Target: ester cyclase from *Deinococcus malanensis*.

Target sequence: MTGTLEQTQSMATREFMGRYAQALQGPKTPERLNELIADDTLLRHIAEAEAALPGYTIDVEDLVIEGSKAVLRGRLCGVQRGEFHGVPPTGREVNVPIFVMYDVQNGRITRHWMMLDTLAMMQQLGVVSA

Starting nanobody, the first parent sequence: QVQLVESGGGLVQAGGSLRLACIASGRTFDNNYMAWFRQAPGKEREFVAAINKRGNLTYYGESVKGRFTISRDNAKNTVYLQMNRLKPEDTAVYFCAARTTPRGGLLKPEGYDFWGQGTQVTVSS

Co-folded model of the target and the binder:
């Protein structure tokens, strides 16, 4: 039954991730995010990113789905207007590669694992020379 | 670089369907998003739909969600827009767009570098 159940889960996960990816293109209100995210750590990370990069987006380039897991490959895009990773506001644009793996259960994200190109970000912010 | 040629526009009655196609050529097409935008007379260019290179992630404007389907055939370097249950308010010039710079703005005209000439879609009662 693994294959048939996994295919059904994959379709549901895919549909959810489409909604999530589109939500990442716009305003990230707590009401909207709580409908999509049950992972408190992810909610905190989004709030921190929004404070530093108001109105940031995730420009999703690819999405890989298997069962209830999804991997998003994309770019974090925004303008730094608040402190971010110890860097005072620079007003500079950020456009860096990001990978996030998600567990999706009952129509919400329950866990995530994120990797972001911090070196590229620091170079774009002018903290590290290219 | 990228040349985009739209086809499939025309006159159709409300409730009808049309399928637009956009053939792309150029060195950078394999790694780009493709999108459809539309512009009605006197209005700003409006986002309609976008699809990633792999074809497994799609975005839709709220006014077309559930009625329009974007798809692509990478072997033919072609993106399609299947438009169902057409309404008079869908009347517009439809533009195919492509991007070579992944700097955000995926749902905005500013996020795209290359544009076709457009194809007219007219929906009558």
């Amino acid at each position: 039954m693994t294959g048939t159940l996994e295919q059904t889960q994959s379709m549901a996960t895919r549909e959810f991730m489409g909604r999530y990816a589109q939500a990442l293109q716009g305003p990230k209100t707590p009401e909207r995010l709580n409908e999509l995210i049950a992972d408190d750590t992810l909610l905190r990370h989004i709030a921190e990113a929004e404070a530093a990069l108001p109105g940031y987006t995730i420009d999703v380039e690819d999405l890989v789905i298997e069962g209830s897991k999804a991997v998003l490959r994309g770019r974090l895009c925004g303008v730094q207007r608040g402190e971010f990773h110890g860097v005072p506001p620079t007003g500079r644009e950020v456009n860096v590669p990001i990978f996030v793996m998600y567990d999706v259960q009952n129509g919400r994200i329950t866990r995530h694992w994120m990797m972001l190109d911090t070196l590229a970000m620091m170079q774009q912010l002018g903290v590290v020379s290219a | 670089q990228v040349q985009l040629v739209e086809s499939g526009g025309g006159l159709v009655q409300a409730g009808g369907s049309l399928r637009l196609a956009c053939i792309a050529s150029g060195r950078t097409f394999d790694n780009n998003y493709m999108a459809w935008f539309r512009q009605a007379p006197g209005k700003e260019r409006e986002f309609v739909a976008a699809i990633n290179k792999r074809g497994n992630l799609t975005y839709y404007g709220e006014s077309v969600k559930g009625r329009f389907t974007i798809s692509r055939d990478n072997a033919k370097n072609t993106v399609y827009l299947q438009m169902n249950r057409l309404k008079p308010e869908d009347t517009a010039v439809y533009f195919c767009a492509a991007r070579t710079t992944p700097r955000g703005g995926l749902l905005k005209p500013e996020g795209y570098d290359f544009w076709g000439q457009g194809t007219q879609v007219t929906v009558s009662s």

The structures and the binding outcomes on this page were all computed, reflecting predicted interface quality, and nothing here has been tested in the lab. Residues are numbered sequentially along each chain.

## Mutant 1: N52→L

N52, in the binder's CDR2, made a side-chain H-bond to the backbone of the target's E61. The edit replaced this polar side chain with a nonpolar one of similar size.

Predicted affinity increased, and the mutant became the parent sequence. L52 packed against E61 instead, as did the binder's P102, although N56 lost its H-bonds to R14 and to the backbone of L63. The likely reason is that leucine gives up water more cheaply than asparagine when buried.

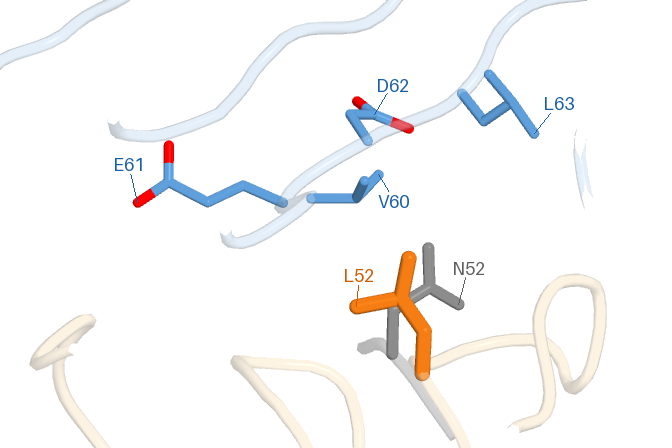
Close-up of N52→L near target residues V60, E61, D62 and L63, with the old side chain in gray, the new one in orange and the target in blue. Only one of the repeated predictions is pictured each time, with dashes for its possible hydrogen bonds; some don't hold up in repeat predictions, and the text doesn't count them.

## Mutant 2: Y33→W/R99→Y/G104→S

Y33, in CDR1, packed on the target's V60 and H-bonded to its backbone. In CDR3, R99 formed a salt bridge with D59, and G104 made a backbone H-bond to the same residue.

Predicted affinity was lower, so the parent sequence stayed. W33 kept the H-bond but not the packing, Y99 held D59 by an H-bond alone, and S104 moved to contact C77. Losing the positive charge opposite D59 may have contributed, but the three edits cannot be separated.

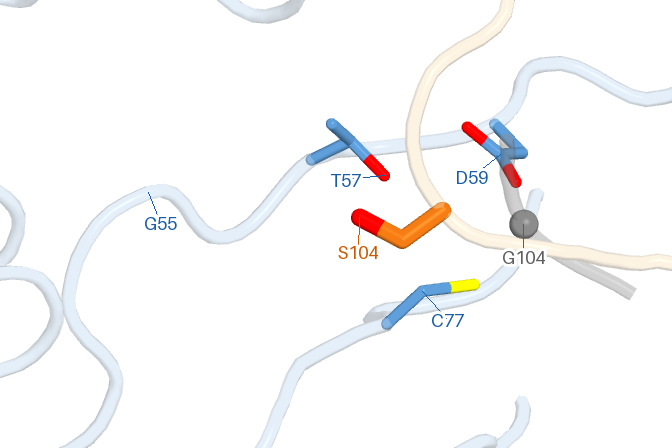
Close-up of G104→S with target residues G55, T57, D59 and C77.

## Mutant 3: Y59→E

Y59, in CDR2, laid its aromatic ring against A21, Q22 and Q25 on a target helix. The edit put a negatively charged side chain there.

This edit was expected to reduce affinity greatly, and the parent sequence was kept. The model gave no reliable placement for E59, so its new contacts cannot be read. A charged carboxylate is probably a poor substitute for a ring that rests partly on nonpolar A21.

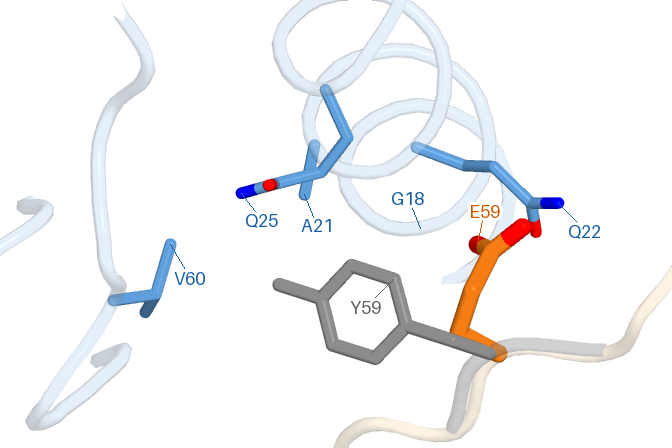
Close-up of Y59→E, laid onto the earlier design's pose, with target residues G18, A21, Q22, Q25 and V60.

## Mutant 4: L57→W/R99→H/G104→A

L57, in CDR2, packed on A21 and V60 of the target. R99 again supplied the salt bridge to D59, and G104 the backbone H-bond to that residue.

Predicted affinity fell sharply, and the parent sequence did not change. None of the three new residues was placed with confidence. Tryptophan may simply be too bulky for the site that L57 filled, though the edits at 99 and 104 could be equally to blame.

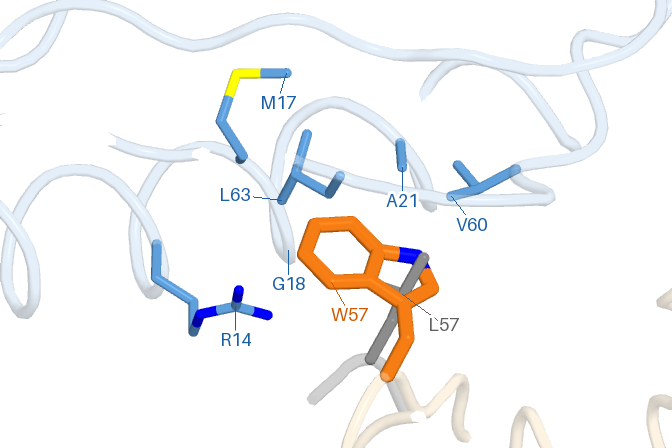
Close-up of L57→W with target residues R14, M17, G18, A21, V60 and L63.

## Mutant 5: N31→I/Y33→W

Both positions lie in CDR1. N31 had no lasting contact with the target, while Y33 packed on V60 and H-bonded to its backbone.

Predicted affinity was higher, and this mutant became the new parent sequence. I31 still touched nothing steadily, and W33 kept only the H-bond. Elsewhere, L52 added packing on D62, and N56 regained its H-bond to the backbone of L63 and packed on R14. The direct contacts of the edited residues do not explain the gain, which may come from these shifts in CDR2.

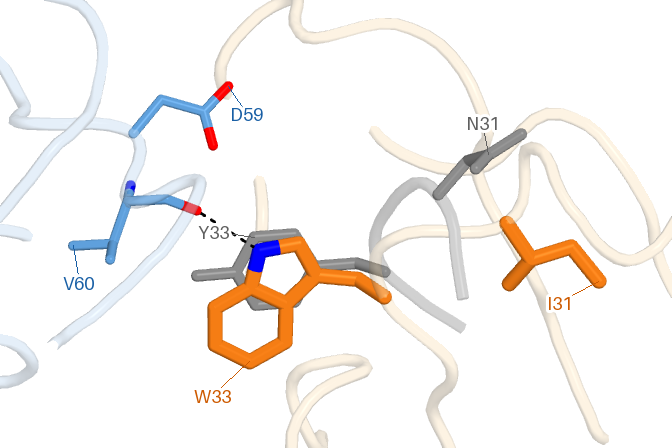
Close-up of Y33→W and N31→I with target residues D59 and V60.

## Mutant 6: R54→S/L57→M/L106→N

In CDR2, R54 held D62 through a salt bridge, and L57 packed on A21, V60 and L63. L106, in CDR3, packed on D59.

The mutant was expected to enhance affinity and was carried forward as the parent sequence. S54 lost the salt bridge and touched nothing steadily. M57 kept all of its predecessor's contacts and added M17 and G18, while N106 H-bonded to Q25 through both backbone and side chain. The longer nonpolar side chain at 57 and the polar match at 106 plausibly outweighed the lost charge pair, but their shares are unknown.

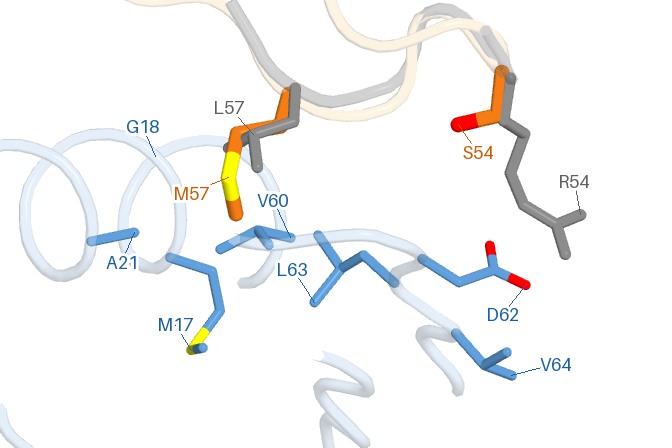
Close-up of L57→M and R54→S with target residues M17, G18, A21, V60, D62, L63 and V64.

## Mutant 7: T58→Q/L107→A

T58, in CDR2, made only slight contact with G18 and Q22. L107, in CDR3, packed on Q22 and Q25.

Predicted affinity decreased by a wide margin, leaving the parent sequence in place. Neither Q58 nor A107 kept a steady contact, M57 let go of M17, and N106 lost its backbone H-bond to Q25. Alanine is probably too small to replace the leucine's packing.

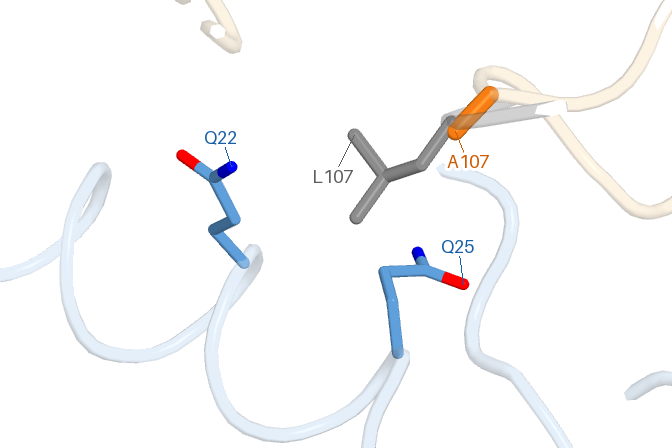
Close-up of L107→A with target residues Q22 and Q25.

## Mutant 8: N56→D/Y59→W/G105→T

N56 packed on R14 and L63 and H-bonded to the backbone of L63. Y59 packed on A21 and Q22, and G105, in CDR3, made a backbone H-bond to T57.

Predicted affinity was much lower, so the parent sequence stood. Several new contacts nevertheless looked favorable: D56 formed a salt bridge with R14, W59 packed on A21, Q22 and Q25, and T105 H-bonded to Q25. N56's link to L63 was gone, but the contacts do not account for so large a drop.

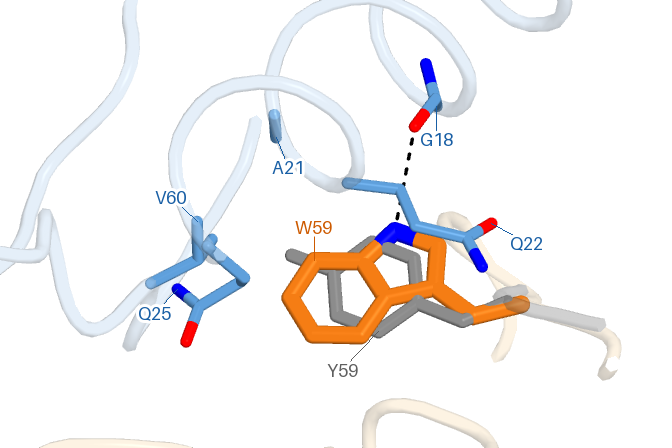
Close-up of Y59→W with target residues G18, A21, Q22, Q25 and V60.

## Mutant 9: G105→S

G105 offered the target only its backbone, H-bonded to T57. The edit added a small polar side chain.

Predicted affinity was essentially unchanged, and the parent sequence was retained. S105 H-bonded to the backbone of Q25, but the T57 bond disappeared, along with P102's packing on R75 and the backbone H-bonds from R103 to D59 and N106 to Q25. The new bond may have roughly offset these losses.

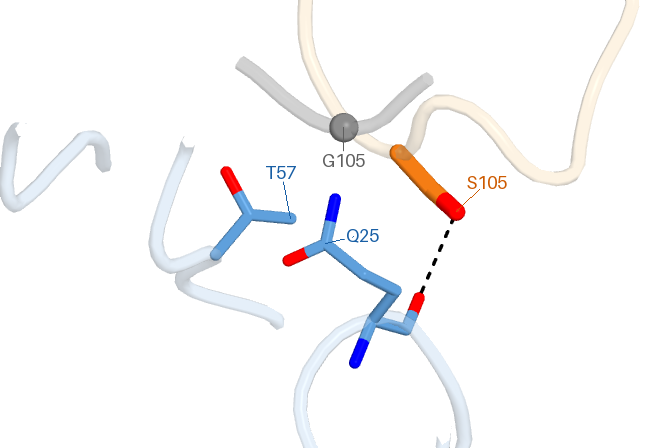
Close-up of G105→S with target residues Q25 and T57.

## Mutant 10: G104→D/N106→K

G104 sat lightly against T57, D59 and C77. N106 held Q25 with backbone and side-chain H-bonds.

The pair was expected to reduce affinity strongly, and the parent sequence remained. Neither new residue had a trustworthy position in the model. An aspartate at 104 would bring negative charge near the target's D59, a likely source of repulsion, though the loss of N106 may matter as much.

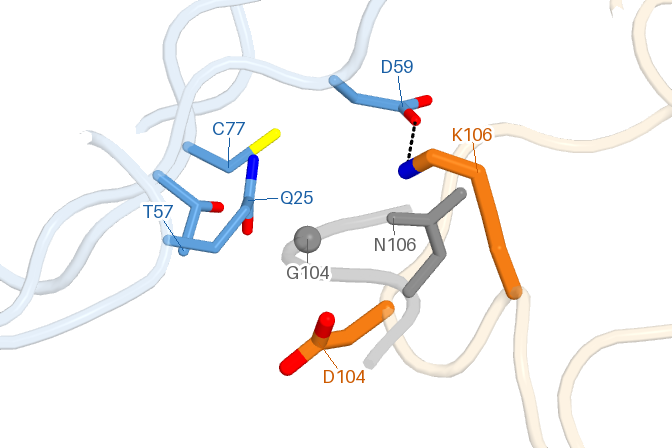
Close-up of N106→K and G104→D with target residues Q25, T57, D59 and C77.

## Mutant 11: L52→Y/Y59→P/P102→Q

L52 packed on V60, E61 and D62, Y59 on A21 and Q22, and the CDR3 residue P102 on R75.

Predicted affinity dropped heavily, and the parent sequence was unchanged. The model could not settle any of the three replacements. Proline lacks the aromatic ring that Y59 used, which may be part of the problem, but three contact sites changed at once.

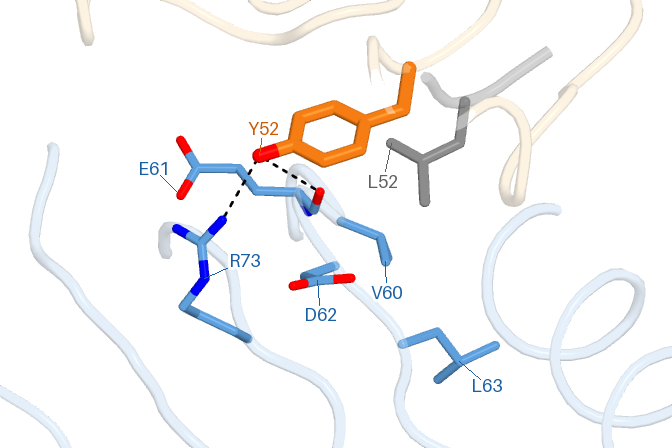
Close-up of L52→Y with target residues V60, E61, D62, L63 and R73.

## Mutant 12: M57→F/G104→E

M57 reached M17, G18, A21, V60 and L63, the widest packing of any binder side chain. G104 lay lightly beside T57, D59 and C77.

Predicted affinity was far lower, and the parent sequence held. Neither F57 nor E104 could be placed confidently. A rigid ring may fit less well than flexible methionine, while glutamate would again put negative charge near D59; the result does not tell these apart.

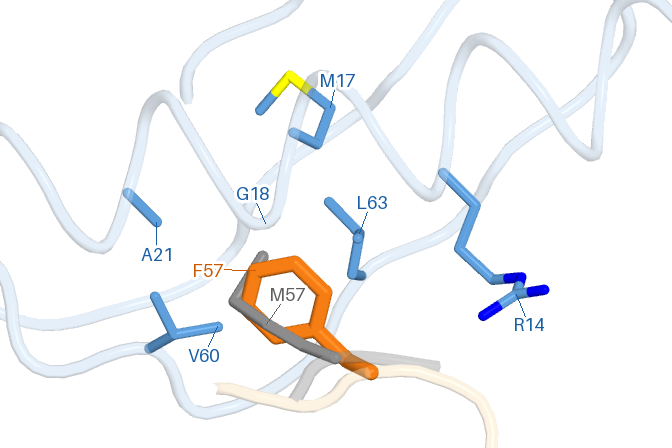
Close-up of M57→F with target residues R14, M17, G18, A21, V60 and L63.

## Mutant 13: N56→T

N56 packed on R14 and L63, and its side chain H-bonded to the backbone of L63. The edit introduced a shorter side chain.

Predicted affinity decreased, and the parent sequence was kept. T56 still packed on R14 but lost both contacts with L63. As the only edit, it points to the asparagine itself being useful, probably because threonine lacks its amide group.

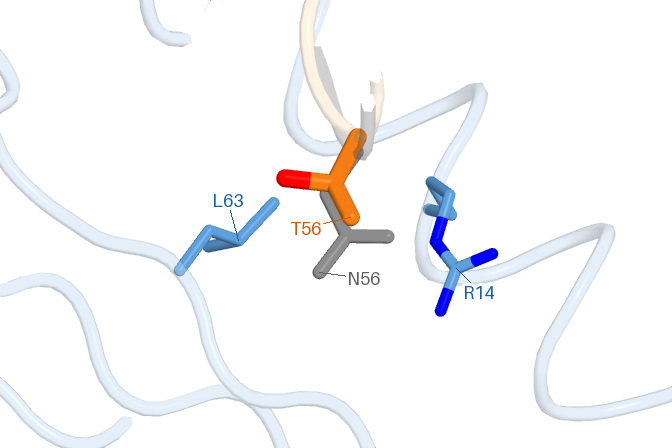
Close-up of N56→T with target residues R14 and L63.

## Mutant 14: L52→S/Y59→F

L52 packed on V60, E61 and D62, and Y59 on A21 and Q22.

The mutant was expected to reduce affinity by a large amount, so the parent sequence stayed. S52 made no steady contact, whereas F59 packed on A21 and Q22 and added G18 and V60. M57, however, lost G18 and A21. Serine is small and polar, so the missing nonpolar packing at 52 is a plausible cause, although removing tyrosine's hydroxyl cannot be excluded.

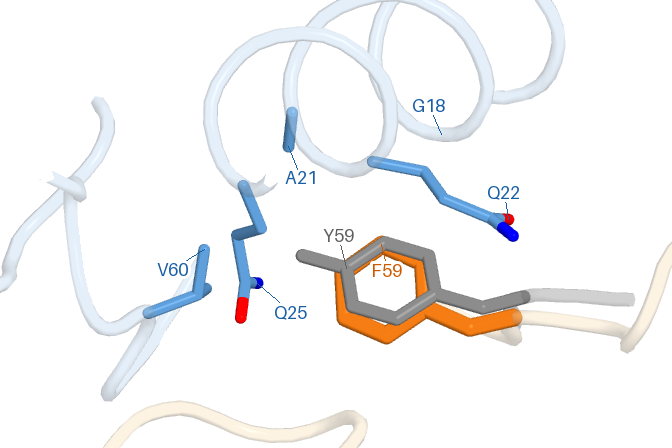
Close-up of Y59→F with target residues G18, A21, Q22, Q25 and V60.

## Mutant 15: N56→E/P102→T/G104→L

N56 contacted R14 and L63 as before, P102 packed on R75, and G104 lay lightly against T57, D59 and C77.

Predicted affinity was much lower, and the parent sequence did not move. E56 packed on L63 but lost its H-bond there and made no salt bridge with R14. T102 shifted to D59, L104 made only slight contact, and R103 lost its backbone H-bond to D59. The lost polar contacts may have contributed, with no single edit identifiable as the cause.

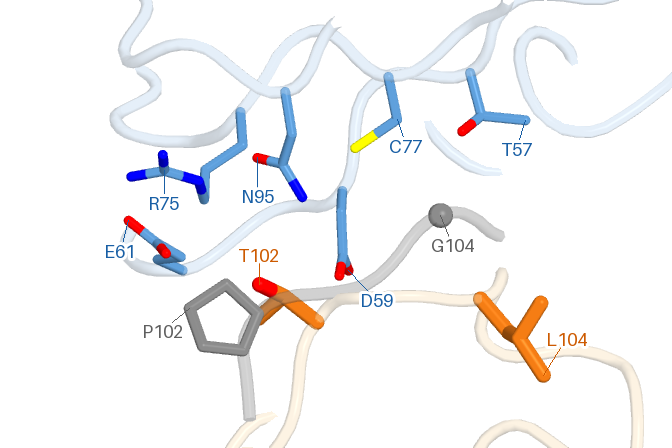
Close-up of P102→T and G104→L with target residues T57, D59, E61, R75, C77 and N95.

## Mutant 16: Y59→M/P102→E/L107→Y

Y59 packed on A21 and Q22, P102 on R75, and L107 on Q22 and Q25.

Predicted affinity fell by a large margin, and the parent sequence remained. M59 kept both of its predecessor's contacts, and Y107 packed on Q25 and H-bonded to the backbone of Q22. E102 lost R75 but made a backbone H-bond to N95, while N106 lost its side-chain H-bond to Q25. These modest changes do not explain the size of the drop.

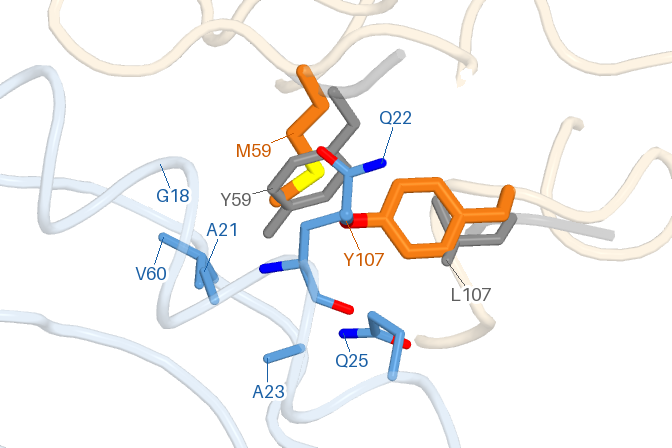
Close-up of Y59→M and L107→Y with target residues G18, A21, Q22, A23, Q25 and V60.

## Best design

The best design was mutant 6, which carries N31→I, Y33→W, N52→L, R54→S, L57→M and L106→N. Its predicted affinity was far higher than that of the starting nanobody.

Final sequence: QVQLVESGGGLVQAGGSLRLACIASGRTFDINWMAWFRQAPGKEREFVAAILKSGNMTYYGESVKGRFTISRDNAKNTVYLQMNRLKPEDTAVYFCAARTTPRGGNLKPEGYDFWGQGTQVTVSS

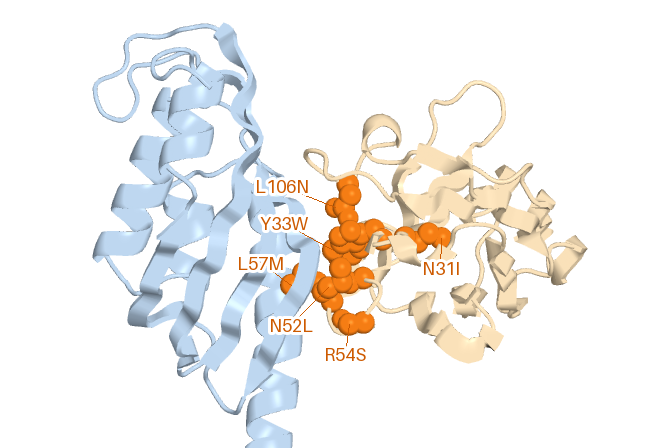
The whole final complex, with the target in pale blue, the binder in pale orange and the side chains that differ from the start as orange spheres.

## What this target wants from a binder

The predictions favor a CDR2 that packs nonpolar side chains against the target's helix around M17–Q22 and its strand around V60–L63. Leucine at 52 is the best-supported choice, since it improved on asparagine as a lone edit. Methionine at 57 was part of a successful set, while the mutants with tryptophan or phenylalanine there did poorly. Y59 is best kept: glutamate failed by itself, and every other replacement came in a mutant that fell far behind. N56 also merits keeping, because threonine alone lowered predicted affinity and the mutants with acidic residues fared worse still.

In CDR3, the predictions favor R99 opposite D59, asparagine at 106 for Q25, and leucine at 107 over Q22 and Q25, though these rest on combined edits. Glycine at 104 looks safest, especially against acidic residues near D59, while position 105 tolerated serine. The R54 salt bridge with D62 appears dispensable in this setting. More contacts did not always mean a better prediction, so a new salt bridge or extra packing should not be trusted by itself.